# Antibody Fv mutants against a heavy-metal-associated domain

The target is a heavy-metal-associated domain-containing protein from Sphingobacteriaceae: MDVLIFKTSVATPGQASRLQPLLSALADIKQYTFDLEDCDRVLRIVSSRIEPQTINHILRIAGFSCEELK

The starting Fv, with its heavy chain (HC) and light chain (LC) each numbered sequentially, is: VH: EVQLVQSGAEVKKPGASVKVSCKASGYTQMYLSIHWVRQAPGQGLEWIGGIKIGKGYAFYRRKFQGRVTMTADTSTSTVYMELSSLRSEDTAVYYCARFDLRRNAFDYWGQGTLVTVSS VL: DVQVTQSPSSLSASVGDRVTITCRSSESLTPYSNNNYASWYLHKPGKAPQLLIYETSNRASGVPDRFSGSGSGTDFTLTISSLQPEDFATYYCQQNENSRTTFGQGTKVEIK

Predicted structure:
Amino acid sequence: MDVLIFKTSVATPGQASRLQPLLSALADIKQYTFDLEDCDRVLRIVSSRIEPQTINHILRIAGFSCEELK
Amino acid sequence: EVQLVQSGAEVKKPGASVKVSCKASGYTQMYLSIHWVRQAPGQGLEWIGGIKIGKGYAFYRRKFQGRVTMTADTSTSTVYMELSSLRSEDTAVYYCARFDLRRNAFDYWGQGTLVTVSS
Amino acid sequence: DVQVTQSPSSLSASVGDRVTITCRSSESLTPYSNNNYASWYLHKPGKAPQLLIYETSNRASGVPDRFSGSGSGTDFTLTISSLQPEDFATYYCQQNENSRTTFGQGTKVEIK
Repeated sequence: MDVLIFKTSVATPGQASRLQPLLSALADIKQYTFDLEDCDRVLRIVSSRIEPQTINHILRIAGFSCEELK
Repeated sequence: EVQLVQSGAEVKKPGASVKVSCKASGYTQMYLSIHWVRQAPGQGLEWIGGIKIGKGYAFYRRKFQGRVTMTADTSTSTVYMELSSLRSEDTAVYYCARFDLRRNAFDYWGQGTLVTVSS
Repeated sequence: DVQVTQSPSSLSASVGDRVTITCRSSESLTPYSNNNYASWYLHKPGKAPQLLIYETSNRASGVPDRFSGSGSGTDFTLTISSLQPEDFATYYCQQNENSRTTFGQGTKVEIK
């Protein structure tokens, strides 16, 4: 398992709700968590083999910024 | 090695404030934060709040909202917790602890600071 | 805030016993997360708490394999397969609701 941490522009429950089906459709994602109160609007991904670029792509297509925190 | 070193014990009167420091060596990643947890005599662990050092962004347990302030000095890698309007029930050992978002857990803890509130 | 309740609050056990401690949250996951997780800590008087288990089932570095964690949703379990003399302590579970953390009330494990 690998843990990826992203800074995002996802700021509201409605925005997170739009992304949840997209993330849930990826079988390799074991867990995801949106922290909407966090100053970085963190998205935490636990997965077996998802590349950070895949998460970036999903968020960008949905209209959100996404940048891995290292 | 990661190390959290806290300031020494404090004795305060009711109504006063206390400010406890925590120097967090080895803290450099943006997904880490420093939190404060206390244990009153005969009680369990109680989370107070946390702060991201690099951002100065603090978040508090609702119970402490309005009485606690957390700040950070990035040049010294030191965080501070100030608790005001002290009462006897605030007597406790106060711990700082590092939260690692990759583990989703507190992986390193300070040695604790005893704060005693008595008249 | 989420309430986190451990069971039992205390127990008496002998060296070699299997010990099971449960941790239950009062509320289900927020719509912002697909799953909950729990962490477990050991705490002895005069010492700082020590991380035992993170992400429900992962042992922290240096933690003996007699400690294991499991669970999902709102219910989590810490198991000590064969209690050792150094394991008499108070154990805490920890769960998060986004940025906010809640500890269980603790489970004191005492020698019988």

All structures and outcomes here are computed predictions, untested by experiment.

## LC S33L

Engineered into the starting design, LC S33L is predicted to leave binding about the same. The CDR-L1 serine hydrogen-bonds to target T33 and the backbone of target Y32. Leucine gives up both bonds and rests against target L36, so nonpolar contact may offset the polar loss. The starting design remains the current lead.

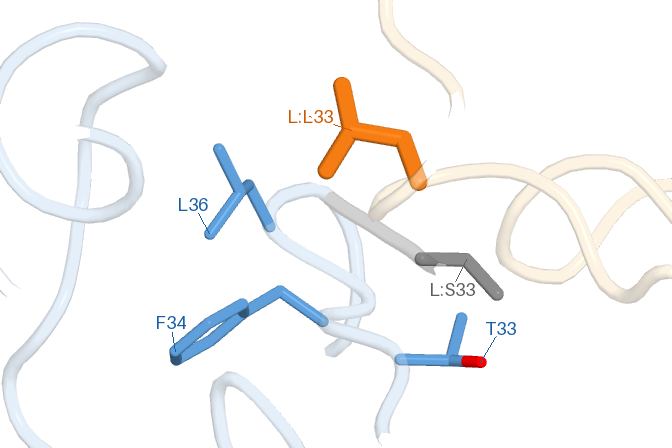
LC S33L near target T33, F34 and L36, with the old binder overlaid on the new pose, the old side chain gray, the new one orange and target residues blue. The close-ups each come from a single predicted structure, whose polar contacts are dashed; the text follows the consensus of the predictions, so the two can differ.

## HC K52Y

Modelling HC K52Y suggests far poorer binding. The CDR-H2 lysine forms salt bridges with D38 and D40 in an acidic target loop. Tyrosine instead lies against target I5 and R44 in a shifted pose, and CDR-H1 loses contacts with target I5, L69 and K70. The positive charge probably helps hold the Fv in register.

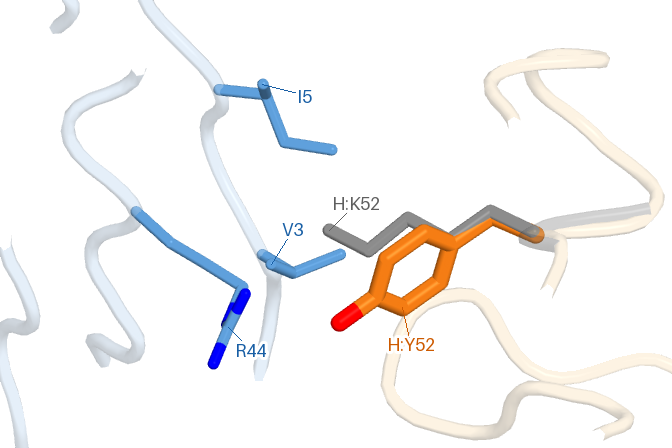
HC K52Y near target V3, I5 and R44, with the old binder overlaid on the new pose.

## HC K52Q

For HC K52Q, the predicted verdict is weaker binding. Glutamine offers a hydrogen bond to target D38 in place of the salt bridges to D38 and D40. Although LC N98 gains contacts with the same loop, a neutral donor appears a poor substitute for a cation between carboxylates.

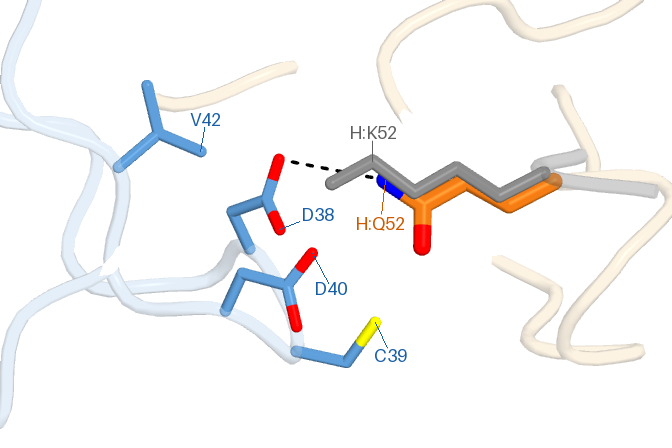
HC K52Q beside target D38, C39, D40 and V42.

## HC Y31I/K52Y and LC S99Y

Built into the current lead, HC Y31I/K52Y and LC S99Y loosen predicted binding. HC I31 loses the tyrosine's contacts with target I5 and K70, and HC Y52 again leaves the acidic loop as the pose shifts. In CDR-L3, LC Y99 exchanges hydrogen bonds to target D35 for packing against T33, D35 and R44. The new aromatic contacts apparently fail to repay these losses, though no mutation's share is isolated.

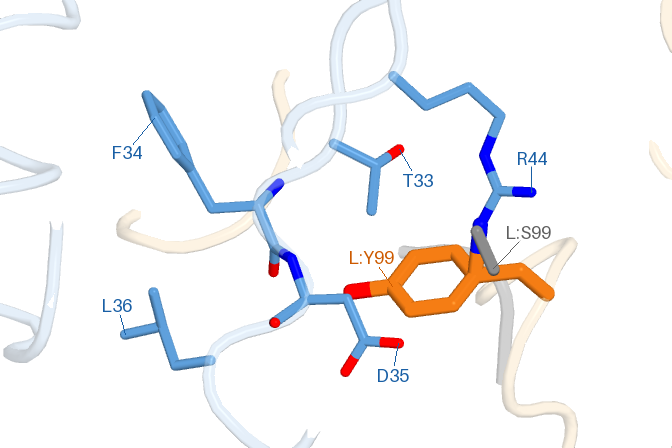
LC S99Y near target T33, D35 and R44, with the old binder overlaid on the new pose.

## HC L101D/R102D and LC E55D

Evaluating HC L101D/R102D with LC E55D points to far weaker predicted binding. In the current lead, these CDR-H3 residues cover target V3, I5, V42 and R44, while LC E55 in CDR-L2 forms a salt bridge with R44. The mutant cannot be placed reliably, so its contacts are unknown. Carboxylates are plausibly costly to bury on this largely nonpolar patch, and the shorter LC D55 may reach the arginine less well.

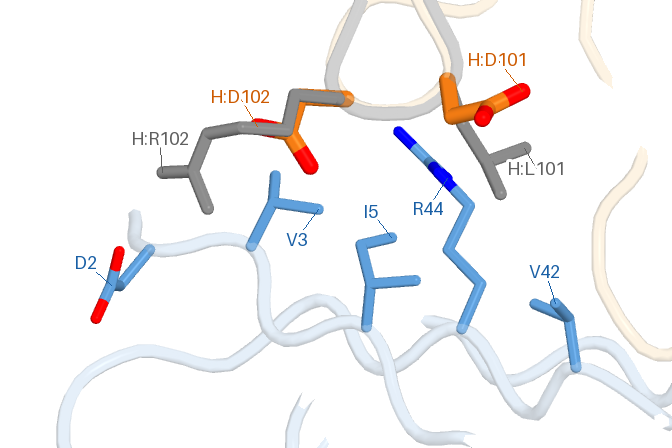
HC L101D/R102D overlaid on the earlier design's pose, near target D2, V3, I5, V42 and R44.

## HC K52N and LC N34H/R100K

With HC K52N and LC N34H/R100K, the computed verdict is worse binding. HC N52 makes no stable contact where lysine bridges target D38 and D40. LC H34 keeps the backbone pairing with target Y32 but drops asparagine's side-chain bonds to the backbone of target K30 and Y32. LC K100 preserves the salt bridge to target E37, making the other mutations likelier causes.

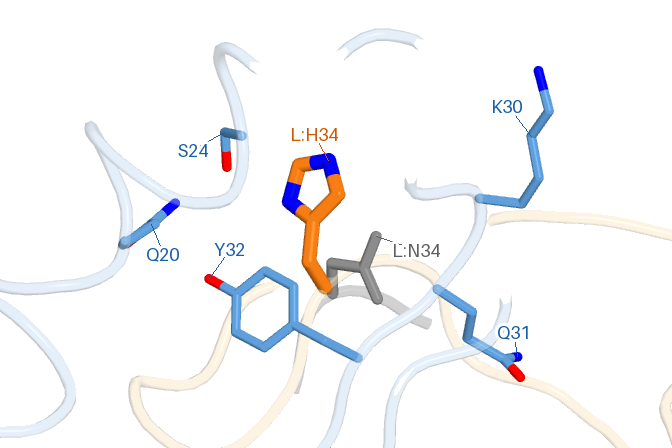
LC N34H beside target K30, Q31 and Y32.

## HC R102K

Introduced into the current lead, HC R102K is predicted to tighten binding. Lysine loses arginine's hydrogen bond to the backbone of target V3, but packs against I5 as well as V3, and its backbone still bonds to target R44. Its slimmer side chain may fit this nonpolar strand surface better. The mutation is carried forward.

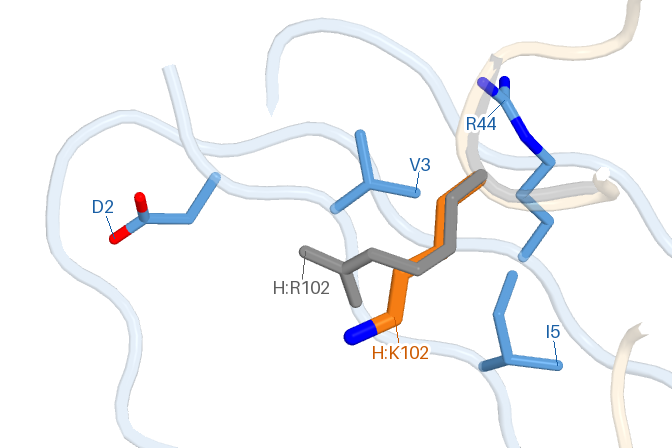
HC R102K beside target V3, I5 and R44.

## HC L101W/K102Y

Modelling HC L101W/K102Y suggests poorer binding. Both aromatic residues retain the nonpolar contacts and the backbone bonds to target R44, but tryptophan lacks leucine's packing against that arginine. HC Q29 and M30 also lose contacts with the target's terminal L69 and K70. Extra bulk in CDR-H3 may unseat neighbouring CDR-H1.

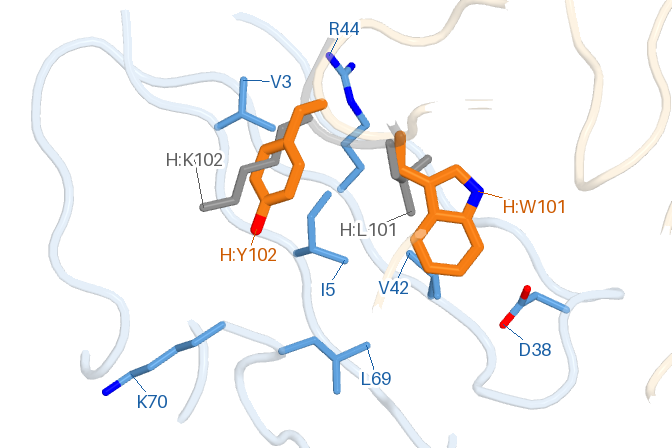
HC L101W/K102Y near target V3, I5, V42, R44, L69 and K70.

## HC I53P/Y57F/R103K

For HC I53P/Y57F/R103K, the predicted verdict is improved binding. In CDR-H2, HC F57 gives up tyrosine's hydrogen bond to the backbone of target E37 and lies against D38 as well as C39. HC position 53 makes no stable contact before or after, and HC position 103 only grazes target R44. Better ring packing or a loop stiffened by proline could contribute, but the contacts do not settle the cause. All three mutations enter the current lead.

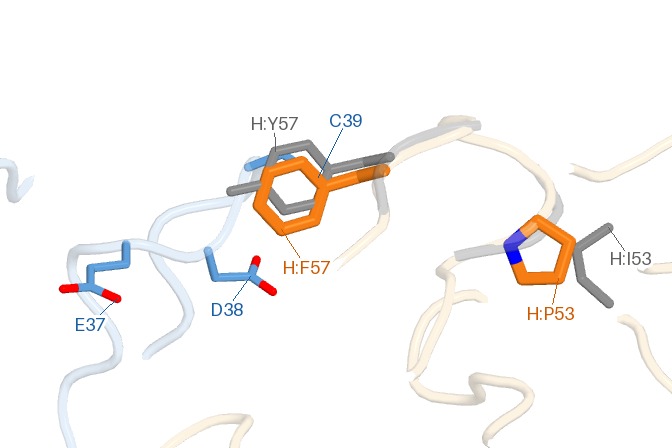
HC I53P/Y57F with target E37, D38 and C39.

## HC M30T/F57Y and LC P31G

Placed in the current lead, HC M30T/F57Y and LC P31G are expected to loosen binding. HC M30 packs against target L69 and pairs its backbone with that of K70, whereas threonine hardly reaches either. HC Y57 regains its bond to target E37 but leaves D38, and LC position 31 stays peripheral. A weaker hold on the target's terminus, the restored hydroxyl and glycine's flexibility are all possible causes.

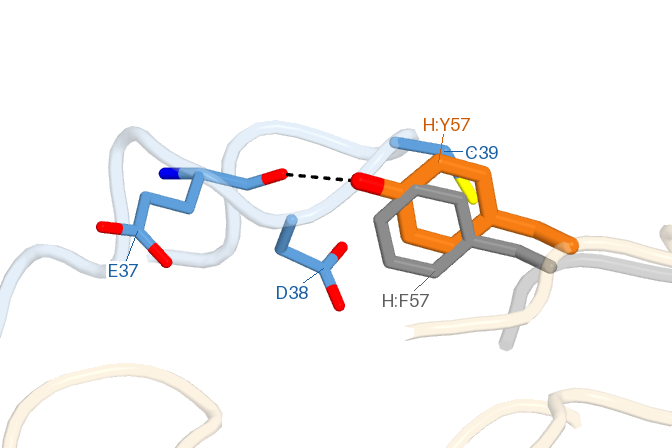
HC F57Y beside target E37, D38 and C39.

## HC M30W and LC P31H/S99N

Calculations on HC M30W with LC P31H/S99N suggest far poorer binding. Tryptophan keeps methionine's contact with target L69 and also packs against I5 and K70, but HC Y31 loses both I5 and K70, and HC Q29 loses K70. The large ring seems to displace its neighbours. LC N99 retains only the backbone bond to target D35, and LC H31, like proline, scarcely meets the target. Any of the three mutations may contribute.

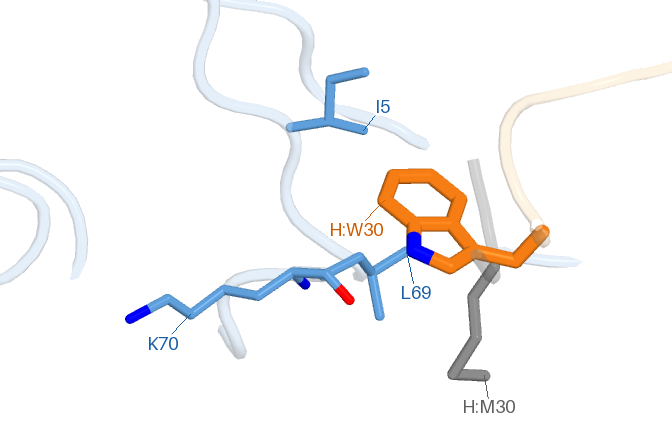
HC M30W beside target I5, L69 and K70.

## LC Y37T

For LC Y37T, predicted binding holds about steady. The CDR-L1 tyrosine only brushes target Q31 and R44, and threonine only brushes Q31, so the ring appears dispensable. The current lead is kept.

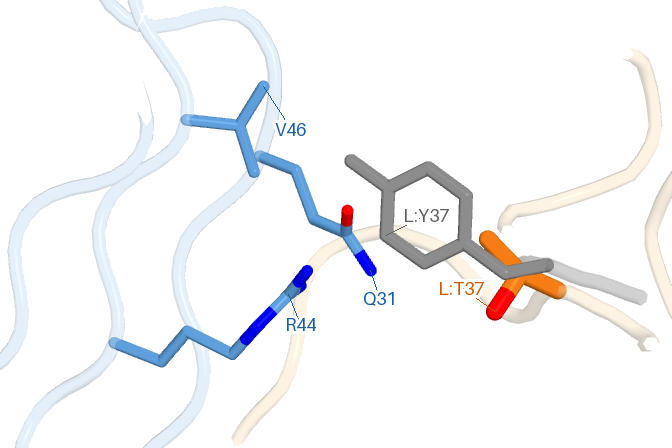
LC Y37T near target Q31, R44 and V46.

## LC Y32D/N36S

Engineered into the current lead, LC Y32D/N36S weakens predicted binding. LC Y32 lies against P13 and A16 of a target helix, together with target F34 and L36, while aspartate makes no lasting contact. LC N36S removes only a marginal contact with target Q31. Uncovering the hydrophobic patch is therefore the likelier cause.

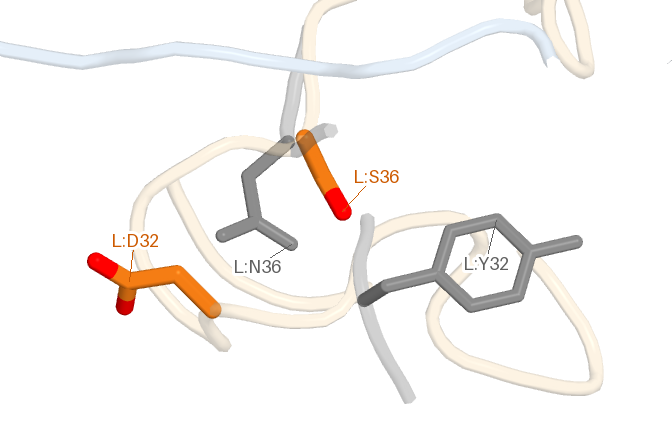
LC Y32D/N36S, with the old binder overlaid on the new pose and no target residue close enough to draw.

## HC M30I/L101W

Modelling HC M30I/L101W suggests much weaker binding. Isoleucine loses methionine's hold on target L69 and K70. Tryptophan trades leucine's packing against target R44 for D38, and HC Q29 and Y31 lose contact with target K70 and I5, respectively. Both mutants containing HC W101 thus shed CDR-H1 contacts, which is consistent with crowding, although neither tests tryptophan alone.

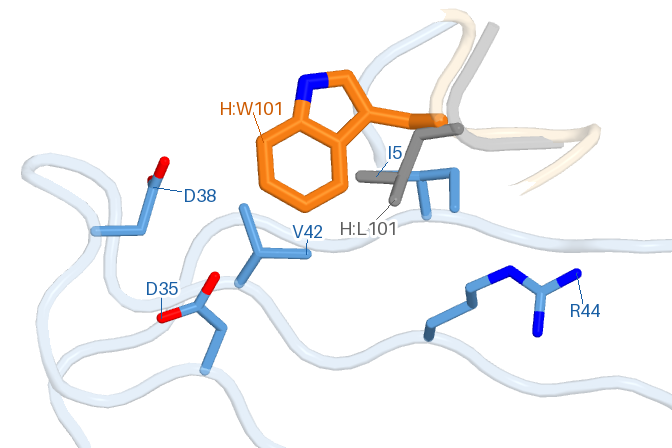
HC L101W near target I5, D38, V42 and R44.

## LC Y37N/E97H

With LC Y37N/E97H, the computed verdict is stronger binding. LC N37 turns a glancing contact with target Q31 into a hydrogen bond, and nearby LC N35 gains bonds to target T33 and the backbone of target Y32. Since threonine at LC position 37 changes little, these bonds are a better explanation than ring removal alone. LC position 97 has no stable target contact either way, but losing its negative charge may also help against a target with an acidic loop. Both mutations are kept.

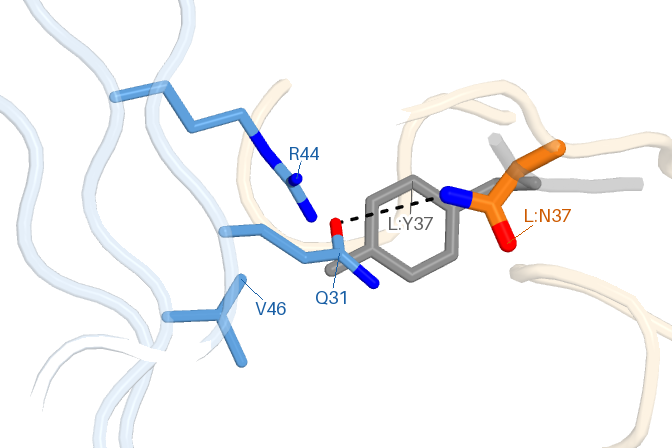
LC Y37N near target Q31, R44 and V46.

## HC I53P/Y57F/R102K/R103K and LC Y37N/E97H

The best design of the series combines these mutations and is predicted to bind far better than the start, with a confidently modelled interface.

Its sequence is: VH: EVQLVQSGAEVKKPGASVKVSCKASGYTQMYLSIHWVRQAPGQGLEWIGGIKPGKGFAFYRRKFQGRVTMTADTSTSTVYMELSSLRSEDTAVYYCARFDLKKNAFDYWGQGTLVTVSS VL: DVQVTQSPSSLSASVGDRVTITCRSSESLTPYSNNNNASWYLHKPGKAPQLLIYETSNRASGVPDRFSGSGSGTDFTLTISSLQPEDFATYYCQQNHNSRTTFGQGTKVEIK

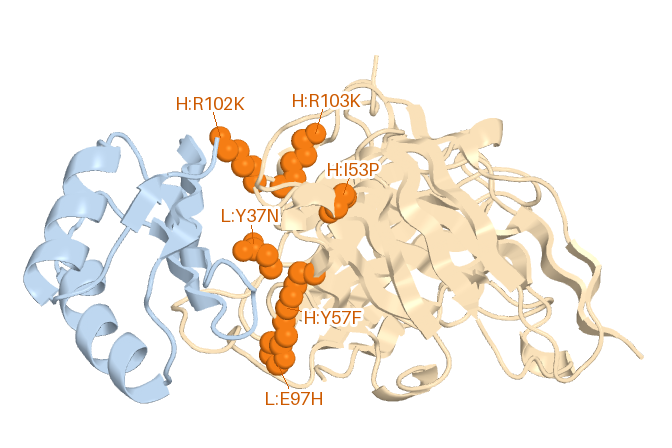
The final complex, with the target pale blue, the binder pale orange and side chains that differ from the start as orange spheres.

## What the target wants from a binder

At the target's acidic loop, the predictions favor positive charge: HC K52 between D38 and D40, supported by HC K55 at D40 and LC R100 at E37. Every mutant replacing HC K52 fares worse. HC F57 packs alongside, although its benefit is seen only in combination.

On the strand surface around target V3, I5 and V42, they favor the aliphatic chains of HC L101 and K102, whose backbones join LC E55 in holding target R44. HC M30 and Y31 cover the target's terminus, and the ring of LC Y32 covers the patch by target F34. Along target residues K30 to T33, the favored design uses small hydrogen-bonding side chains, LC N34, N35 and N37.

The predictions argue against neutralizing HC position 52, placing carboxylates on either nonpolar patch, and combinations that put tryptophan at HC position 101 or replace HC M30. A larger side chain can gain contacts of its own while its neighbours lose theirs.